Side-chain substitutions in an antibody Fv modelled against a Brevibacterium helix-turn-helix protein

The target was a helix-turn-helix protein from Brevibacterium: MQVATNVRRCRLRQDWSLSTLAEVMTTKAGRTINASGLQKIEAGVRRVDVDDLMALALCLGVTPNTLLLPYSYSDETSYAITGGADAWTGRQLWEWARGREALPVEVANTEVAQLLDQLRRHEFVLNNNPDESDGQDDGDD

The starting Fv, with heavy (HC) and light (LC) chains each numbered sequentially, was: VH: QVQLVESGGNVVQPGRSLRLSCTASGFTFSRSPMHWVRQAPDKGLEWVAIIFYDGSTKFYADSVKGRFTISRDNSKDTLYLQMNSLRAEDTAVYYCAKNYPIYEPIIVPDVWGQGTTVTVSS VL: DIQMTQSPSTLSASVGDRVTITCRASQSYELSVAWYQQKPGKAPKLLIYKATILASGVPSRFSGSGSGTEFTLTISGLQPDDFATYYCQQLLSLVTFGQGTKVEIK

A model of the two together, with the target as the first chain:
Amino acid sequence: MQVATNVRRCRLRQDWSLSTLAEVMTTKAGRTINASGLQKIEAGVRRVDVDDLMALALCLGVTPNTLLLPYSYSDETSYAITGGADAWTGRQLWEWARGREALPVEVANTEVAQLLDQLRRHEFVLNNNPDESDGQDDGDD
Amino acid sequence: QVQLVESGGNVVQPGRSLRLSCTASGFTFSRSPMHWVRQAPDKGLEWVAIIFYDGSTKFYADSVKGRFTISRDNSKDTLYLQMNSLRAEDTAVYYCAKNYPIYEPIIVPDVWGQGTTVTVSS
Amino acid sequence: DIQMTQSPSTLSASVGDRVTITCRASQSYELSVAWYQQKPGKAPKLLIYKATILASGVPSRFSGSGSGTEFTLTISGLQPDDFATYYCQQLLSLVTFGQGTKVEIK
């Protein structure tokens, strides 16, 4: 599980014990997970809820994406990120998580399919990147 | 309110070039796909081209490929159509239109300008 | 080239009539099907998108239906303002409009 591996990697990069991370979780994020609970998280036998994920990211000084995604930016290895059969490379997952590129899908070799795929890719970028001047509501008038 | 105003239509001889403009207001132009659609005298509608927000993703009808170029300037909220090697069959009213903003990917020109007239005759 | 067939080409009707306009193609993407109204000298106006959804501000006497290769526009209780030309749009070899149906006063 990527979260387990990434929490351990980020903790060890700080040169922290499990007890140190537990203390930082309490003092910086107000979360009460003791060293035993953190060990279970890093071993992949305890689930991480969203609130604990955000707290871990904050305490470890990384983005939630750094805990969620494979720590790889290449096209050589594919990863399944859900229980589904689909897998994507580290580069594809990171571009997707940053809102820069939609995850690729198979597209028929017709102009219509290419047009619809470009619309899907275009809308993905817009939907995941707030406009700095965004105050627009096309429904107003 | 959404407004689109085309300009640049003229009478020209075959083989010449013409550039159309469409100014936009009342919506976020820089986030909307834009279309050109034309209508020959007493004829139906013919879609011409679409351009996406990045300014480089473009599709054309077969009848104009290699001759027409759609472009946009998002800093001026302006859409363009460069028409080269004009033919008599390019004679039409040219409309610009914005794509309908919905949550699913669809291609629907929804608000149209009033059009600008291009006549190609010898 | 793939073309769609819009029928009829011309339709004569009276105020209050129910009229039906049909658009057929060999294949279609239902989500891309739209209907437009155009009056002489004016730009087209969107009536229906995604085959069945009424555009904002369009009267409820207009409706769209159909699936697969055949789609219809119905006007229930024709009004004087409805005498116009109607076009269907589909996504075939890119964006494709039907030939149009002129609805005239009888």
């Amino acid at each position: 599980m990527q979260v387990a591996t990434n929490v351990r990697r980020c903790r060890l990069r700080q040169d922290w014990s499990l007890s140190t991370l537990a203390e930082v979780m309490t003092t910086k994020a107000g979360r009460t997970i003791n060293a035993s609970g953190l060990q279970k998280i890093e071993a992949g036998v305890r689930r991480v809820d969203v609130d604990d994920l955000m707290a871990l990211a904050l305490c470890l000084g990384v983005t939630p994406n750094t805990l969620l995604l494979p720590y790889s930016y290449s096209d050589e290895t594919s990863y399944a990120i859900t229980g589904g059969a689909d897998a994507w490379t580290g580069r594809q997952l990171w571009e997707w998580a940053r809102g820069r590129e939609a995850l690729p899908v198979e597209v028929a070799n017709t102009e219509v399919a290419q047009l619809l795929d470009q619309l899907r890719r275009h809308e993905f970028v817009l939907n995941n990147n707030p406009d700095e001047s965004d105050g627009q509501d096309d429904g107003d008038d | 309110q959404v407004q689109l105003v085309e300009s640049g239509g003229n009478v020209v001889q075959p083989g010449r070039s013409l550039r159309l403009s469409c100014t936009a207001s009342g919506f976020t132009f820089s986030r909307s796909p834009m279309h050109w659609v034309r209508q020959a005298p007493d004829k139906g509608l013919e879609w011409v081209a679409i351009i996406f927000y990045d300014g480089s993703t473009k599709f054309y009808a077969d009848s104009v490929k290699g001759r027409f170029t759609i472009s946009r300037d998002n800093s001026k909220d302006t859409l363009y159509l460069q028409m080269n090697s004009l033919r008599a069959e390019d004679t039409a009213v040219y409309y610009c239109a914005k794509n309908y903003p919905i949550y699913e990917p669809i291609i629907v020109p929804d608000v149209w300008g009033q059009g600008t007239t291009v006549t190609v005759s010898s | 080239d793939i073309q769609m067939t819009q029928s009829p080409s011309t339709l004569s009707a009276s105020v209050g009539d129910r009229v039906t306009i049909t658009c057929r193609a060999s294949q279609s993407y239902e989500l891309s099907v739209a209907w437009y109204q155009q009056k002489p000298g004016k730009a087209p106006k969107l009536l229906i998108y995604k085959a069945t959804i009424l555009a904002s501000g369009v009267p409820s006497r207009f409706s769209g239906s159909g699936s697969g290769t055949e789609f219809t526009l119905t006007i229930s209780g024709l009004q004087p303002d409805d005498f116009a030309t109607y076009y269907c749009q589909q996504l075939l070899s890119l964006v494709t409009f039907g030939q149009g149906t002129k609805v005239e006063i009888k």

All structures and binding changes described here were computed predictions, not measurements.

The first variant combined HC N99Q, P101H, I102T and P105A, all in CDR-H3, and predicted affinity rose. Neither HC Pro101 nor HC Ile102 had made steady contact. HC His101 now hydrogen-bonded to target Glu123 and lay against Leu126, while HC Thr102 grazed Glu123. HC Ala105 settled against target Leu119 and Arg120, and HC Gln99 remained peripheral. The loop probably suited this partly polar stretch of helix better, although no single substitution could be credited. This variant became the baseline.

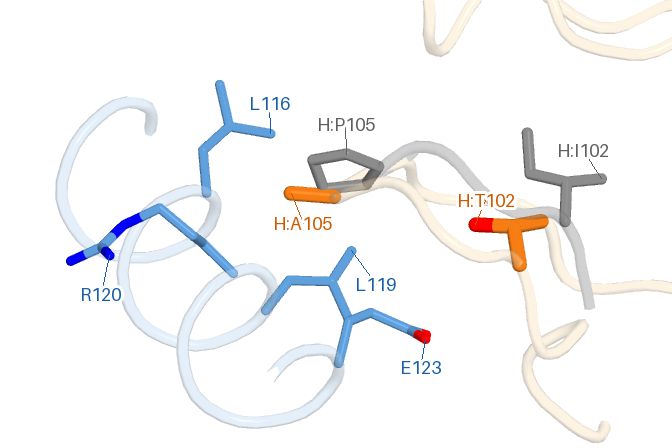
HC P105A and I102T are shown with target Leu116, Leu119, Arg120 and Glu123, with old side chains gray, new ones orange and target residues blue. In every panel, a dashed line is a polar contact in that particular model; a bond that most other predictions lack is treated as absent in the text.

With HC T28S, P33V and Y53S and LC A51V, computed binding went up. HC Ser28 lost the threonine's hydrogen bond to target Asp131, and HC Ser53 only brushed target His122, where the tyrosine had rested. HC Val33 met His122 as the proline had, and LC Val51 stayed clear of the target. The contacts did not explain the gain. All four substitutions were carried forward.

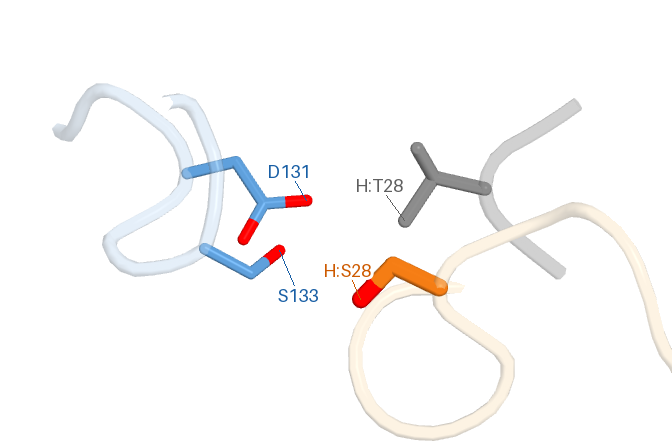
HC T28S is shown with target Asp131 and Ser133.

HC S56T with HC E104S left predicted affinity about the same. HC position 56 made no steady contact as either residue. HC Ser104 removed a negative charge near target Glu123, whose hydrogen bonds passed from HC His101 and the HC Tyr103 backbone to HC Thr102, while HC His101 turned to target Asn127. The polar partners had mostly been exchanged, and the baseline was kept.

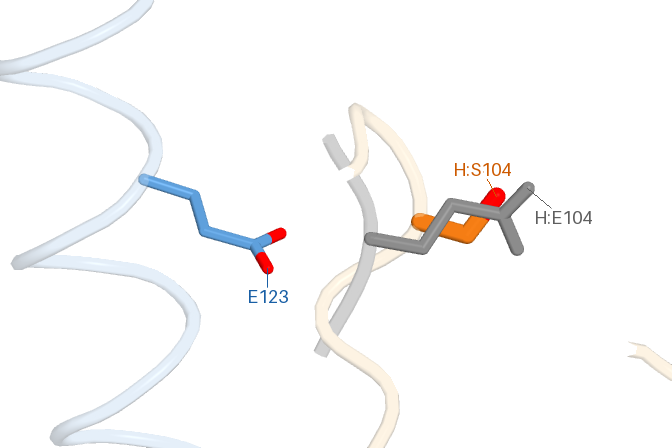
HC E104S is shown with target Glu123.

The next variant, HC S53D, Y100K and I106P with LC L91V, was expected to bind about as well as the baseline. HC Lys100 formed a salt bridge with Asp140 in the target's acidic tail, and HC Asp53 lay against target His122. The shorter LC Val91 kept target Leu116 but lost Val112, and HC Pro106 stayed marginal. Gains and losses may have cancelled, and nothing was adopted.

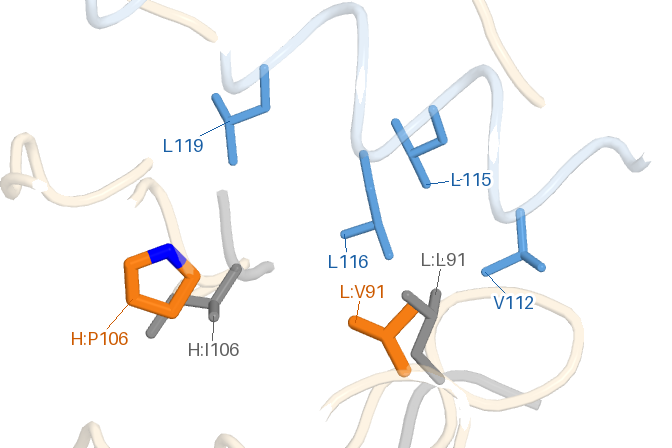
LC L91V and HC I106P are shown with target Val112, Leu115, Leu116 and Leu119.

HC F52Y with LC L92F, S93Q and L94V made predicted affinity fall sharply. HC Phe52, in CDR-H2, had covered target Leu115, Gln118, Leu119 and His122. Tyrosine traded the nonpolar contact with Leu115 for a hydrogen bond to its backbone. LC Val94 and HC Ile50 also lost Leu115, while LC positions 92 and 93 stayed at the margin. Uncovering this leucine plausibly cost more than the new bond returned.

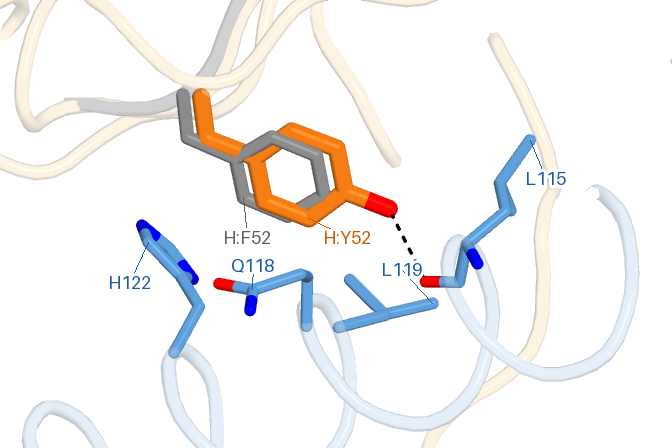
HC F52Y is shown with target Leu115, Gln118, Leu119 and His122.

Pairing HC R31S with HC F52I was expected to reduce affinity. HC Arg31, in CDR-H1, had lain along target Leu126, hydrogen-bonded to the Asn129 backbone and formed a salt bridge with Asp131. Serine retained only the bond from its own backbone to target His122. HC Ile52 kept just Gln118 of the ring's four target partners. Both positions lost reach, so either could have been responsible.

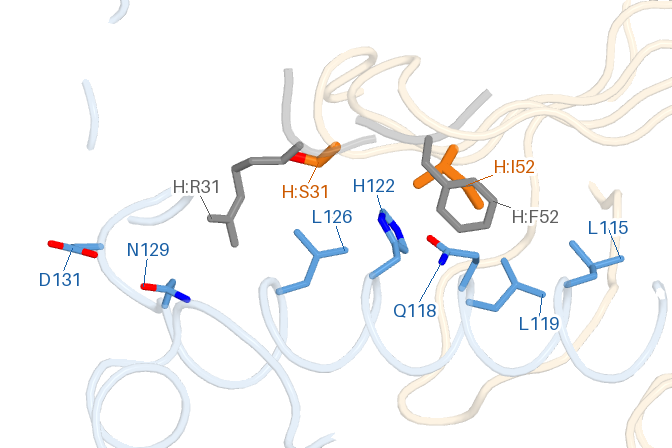
HC R31S and F52I are shown with target Leu115, Gln118, Leu119, His122, Leu126, Asn129 and Asp131.

Computed binding went down for HC R31Q, F52M and Y103W with LC L94F. The pose shifted, and HC Gln31 reached target Leu126 but not Asn129 or Asp131. HC Met52 held target Gln118 and Leu119 but lost Leu115 and His122, suggesting that a flexible chain could not match the ring's breadth. HC Trp103 lost a backbone bond to target Glu123, whereas LC Phe94 preserved the leucine's contacts.

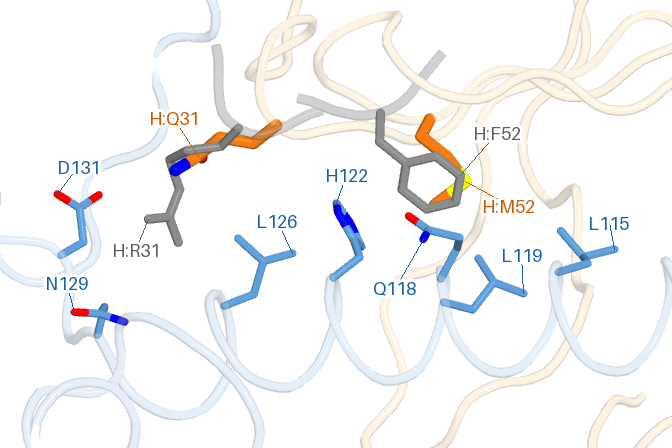
HC R31Q and F52M are shown with target Leu115, Gln118, Leu119, His122, Leu126, Asn129 and Asp131.

A variant carrying HC R31W, H101R and Y103S with LC L94F was much less likely to bind, by the model. HC Arg101 gained a salt bridge with target Glu123 and hydrogen bonds to Asn127 and the Leu126 backbone. However, the pose moved, HC Trp31 lost target Asn129 and Asp131, HC Ser103 left the helix, and LC Phe94 lost target Leu115. One well-paired charge apparently could not offset losses across the site.

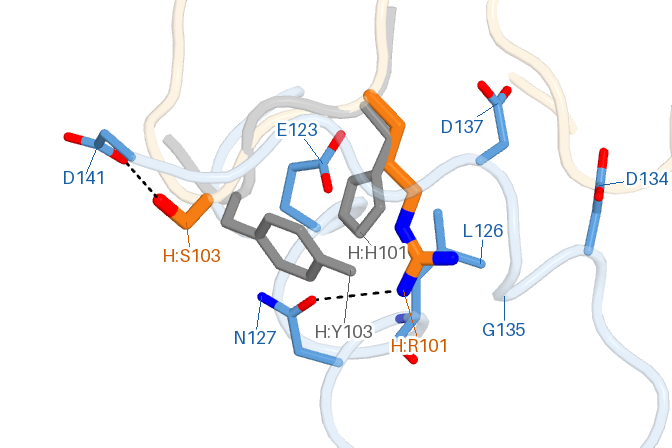
HC H101R and Y103S are shown with target Glu123, Leu126, Asn127, Asp134, Gly135, Asp137 and Asp141.

HC E104S together with LC S32N was expected to enhance affinity. As in the third variant, HC Thr102 bonded to target Glu123 and HC His101 to Asn127. This time the HC Ala105 backbone also bonded to Glu123, and LC Asn32 lightly touched target Leu116, which the serine had not reached. Relief of charge repulsion may have helped, but E104S had brought no gain alongside HC S56T, so the benefit could be assigned only to the pair. Both entered the baseline.

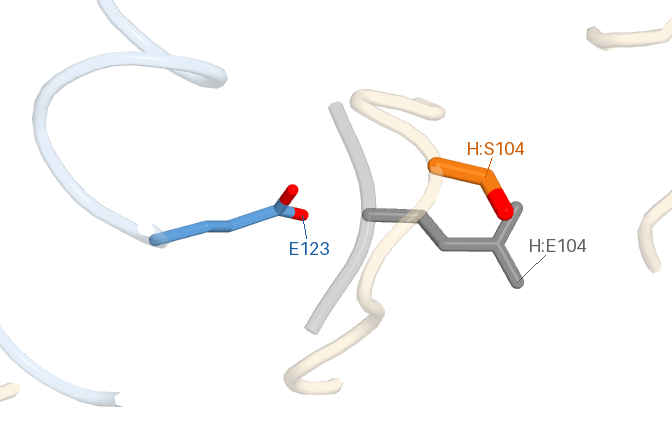
HC E104S is shown with target Glu123.

For HC Q99N, H101G and T102I with LC L31N, predicted affinity fell. HC Gly101 lost all the histidine's contacts with target Glu123, Leu126 and Asn127. HC Ile102 reached Leu126 but had no hydroxyl to offer Glu123, and neither new asparagine made steady contact. Dismantling the loop's hydrogen bonds was the likely cause.

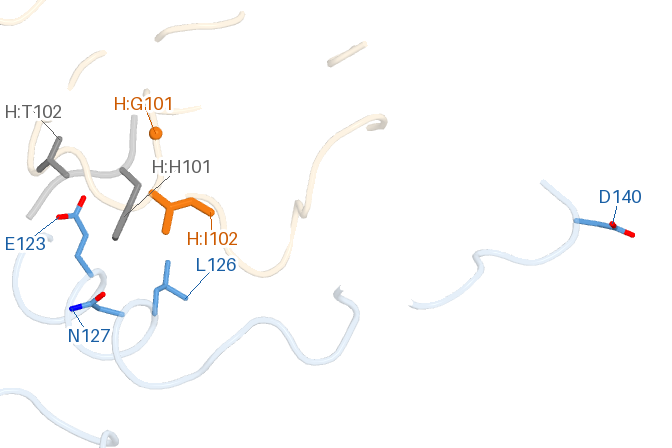
HC H101G and T102I are shown with target Glu123, Leu126, Asn127 and Asp140.

HC F52I with LC S93D was expected to be a weaker binder. HC Ile52 gave up the ring's four contacts for a glancing one with target His122, and CDR-H3 lost two hydrogen bonds to target Glu123. LC Asp93 skimmed target Val112 as the serine had. With HC Arg31 intact this time, the result pointed more firmly to the missing phenylalanine, although the added charge could also have contributed.

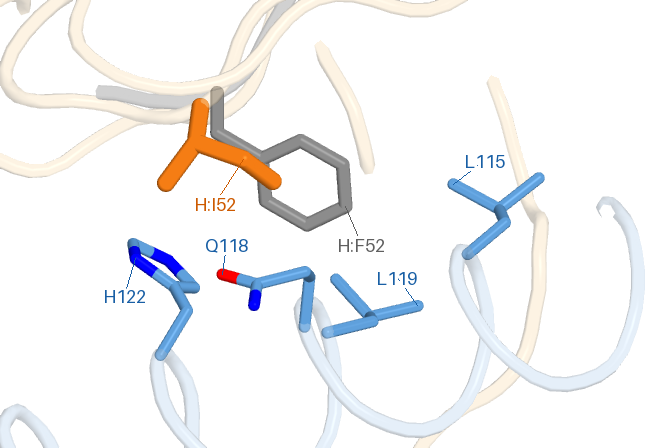
HC F52I is shown with target Leu115, Gln118, Leu119 and His122.

Three reversions, HC S28T, S53Y and T102I, combined with LC S93N sent computed binding down. HC Thr28 recovered its hydrogen bond to target Asp131, and HC Tyr53 its contact with His122. Meanwhile HC Ile102 lost the bond to target Glu123, HC His101 lost that to Asn127, and the HC Arg31 backbone lost that to His122. LC Asn93 made no steady contact. The restored contacts seemed worth less than those forfeited.

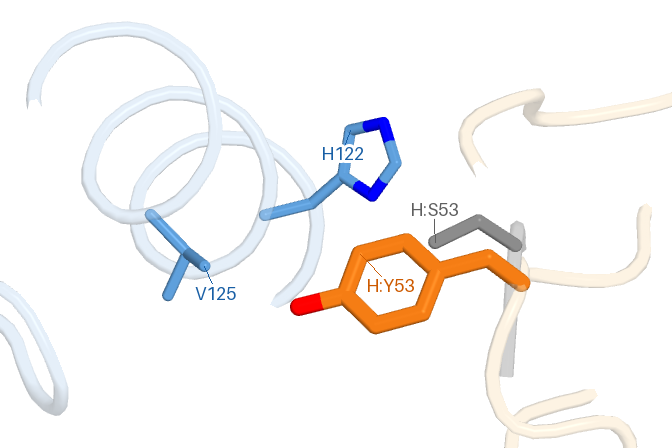
HC S53Y is shown with target His122 and Val125.

The combination of HC I50L, S53G, F59L and Y103E was expected to reduce affinity greatly. HC Leu50 lost target Leu115, and HC Leu59 merely grazed it, where the phenylalanine had spanned Gln114, Leu115 and Gln118. HC Glu103 loosened the contact with target Asn127 and put an acid near Glu123. A new backbone bond from HC Gly53 to target His122 did not compensate, perhaps because so much nonpolar cover had gone.

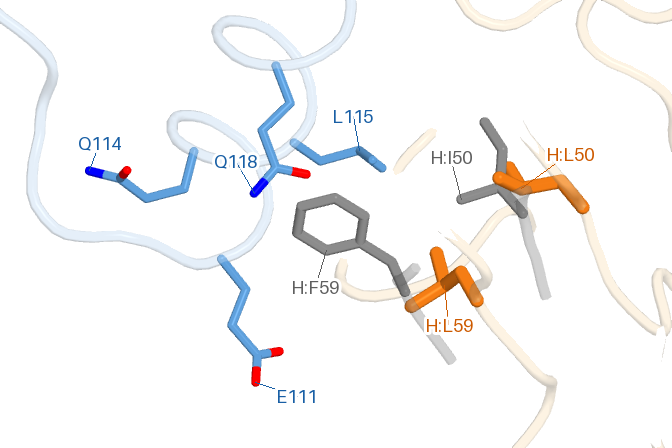
HC F59L and I50L are shown with target Glu111, Gln114, Leu115 and Gln118.

Predicted affinity fell with HC R31F and Y103F plus LC Y29R and L91I. HC Phe31 kept target Leu126 and reached Glu132 but lost Asn129 and Asp131, while HC Phe103 retained target Asn127. LC Arg29 left the hydrophobic pair of target Val112 and Leu116, and LC Ile91 held only Val112. Several new polar links to the acidic tail, including a salt bridge from LC Lys50 to target Asp140, did not make up the deficit.

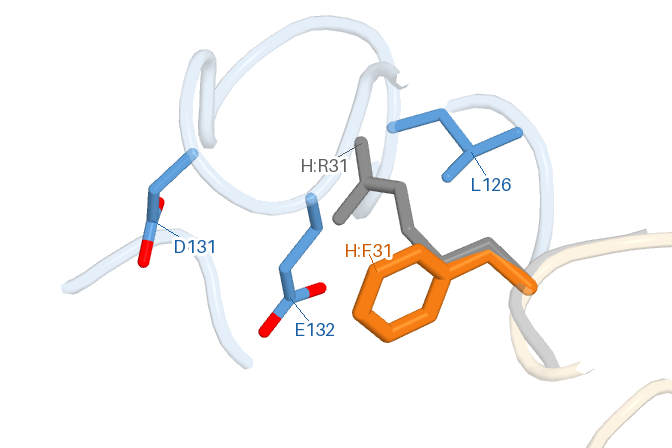
HC R31F is shown with target Leu126, Asp131 and Glu132, with the old binder laid onto the new pose.

HC Y103N with LC Y29N left computed binding essentially unchanged. HC Asn103 replaced the ring's contact with a hydrogen bond to target Asn127, and its backbone bonded to Glu123. LC Asn29 lost target Val112 and Leu116, while LC Leu94 regained Leu115. Either both tyrosines were dispensable or the effects balanced, and the baseline stood.

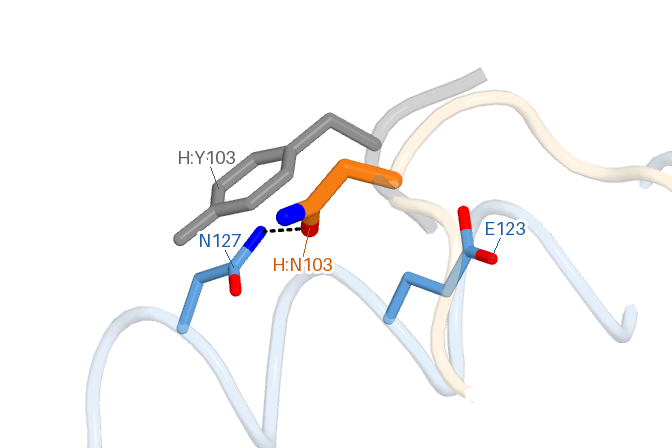
HC Y103N is shown with target Glu123 and Asn127.

The best design was therefore the ninth variant, carrying HC T28S, P33V, Y53S, N99Q, P101H, I102T, E104S and P105A with LC S32N and A51V. It was expected to be a much stronger binder than the starting Fv, although its modelled interface was only moderately confident.

Its sequence was: VH: QVQLVESGGNVVQPGRSLRLSCTASGFSFSRSVMHWVRQAPDKGLEWVAIIFSDGSTKFYADSVKGRFTISRDNSKDTLYLQMNSLRAEDTAVYYCAKQYHTYSAIIVPDVWGQGTTVTVSS VL: DIQMTQSPSTLSASVGDRVTITCRASQSYELNVAWYQQKPGKAPKLLIYKVTILASGVPSRFSGSGSGTEFTLTISGLQPDDFATYYCQQLLSLVTFGQGTKVEIK

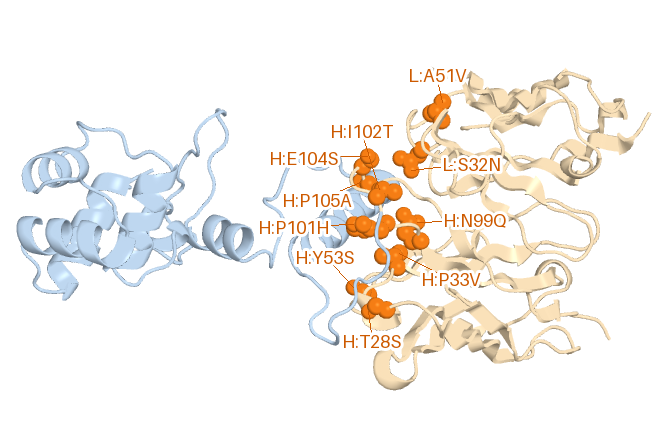
The whole final complex is shown with the target pale blue, the binder pale orange and side chains that differ from the start as orange spheres.

The predictions favored broad nonpolar cover of the target helix around Leu115, Gln118, Leu119 and His122, supplied by HC Phe52 and Phe59 with HC Ile50 and Ile107 beside them. LC Leu91 and Tyr29 covered target Val112 and Leu116, though each could be replaced in a variant with no net loss. Around target Glu123 and Asn127, the model preferred neutral hydrogen-bonding groups, HC His101 and Thr102, with small residues at HC 104 and 105. Long basic side chains lay at both ends of the site: HC Lys65, never varied, paired with target Glu111, and HC Arg31 reached Leu126, Asn129 and Asp131.

Every variant that replaced HC Phe52, Arg31 or His101 lowered predicted affinity, though always in company with other substitutions. The predictions thus argued for keeping those residues, and against uncovering target Leu115, placing an acid beside Glu123, or relying on salt bridges to the acidic tail.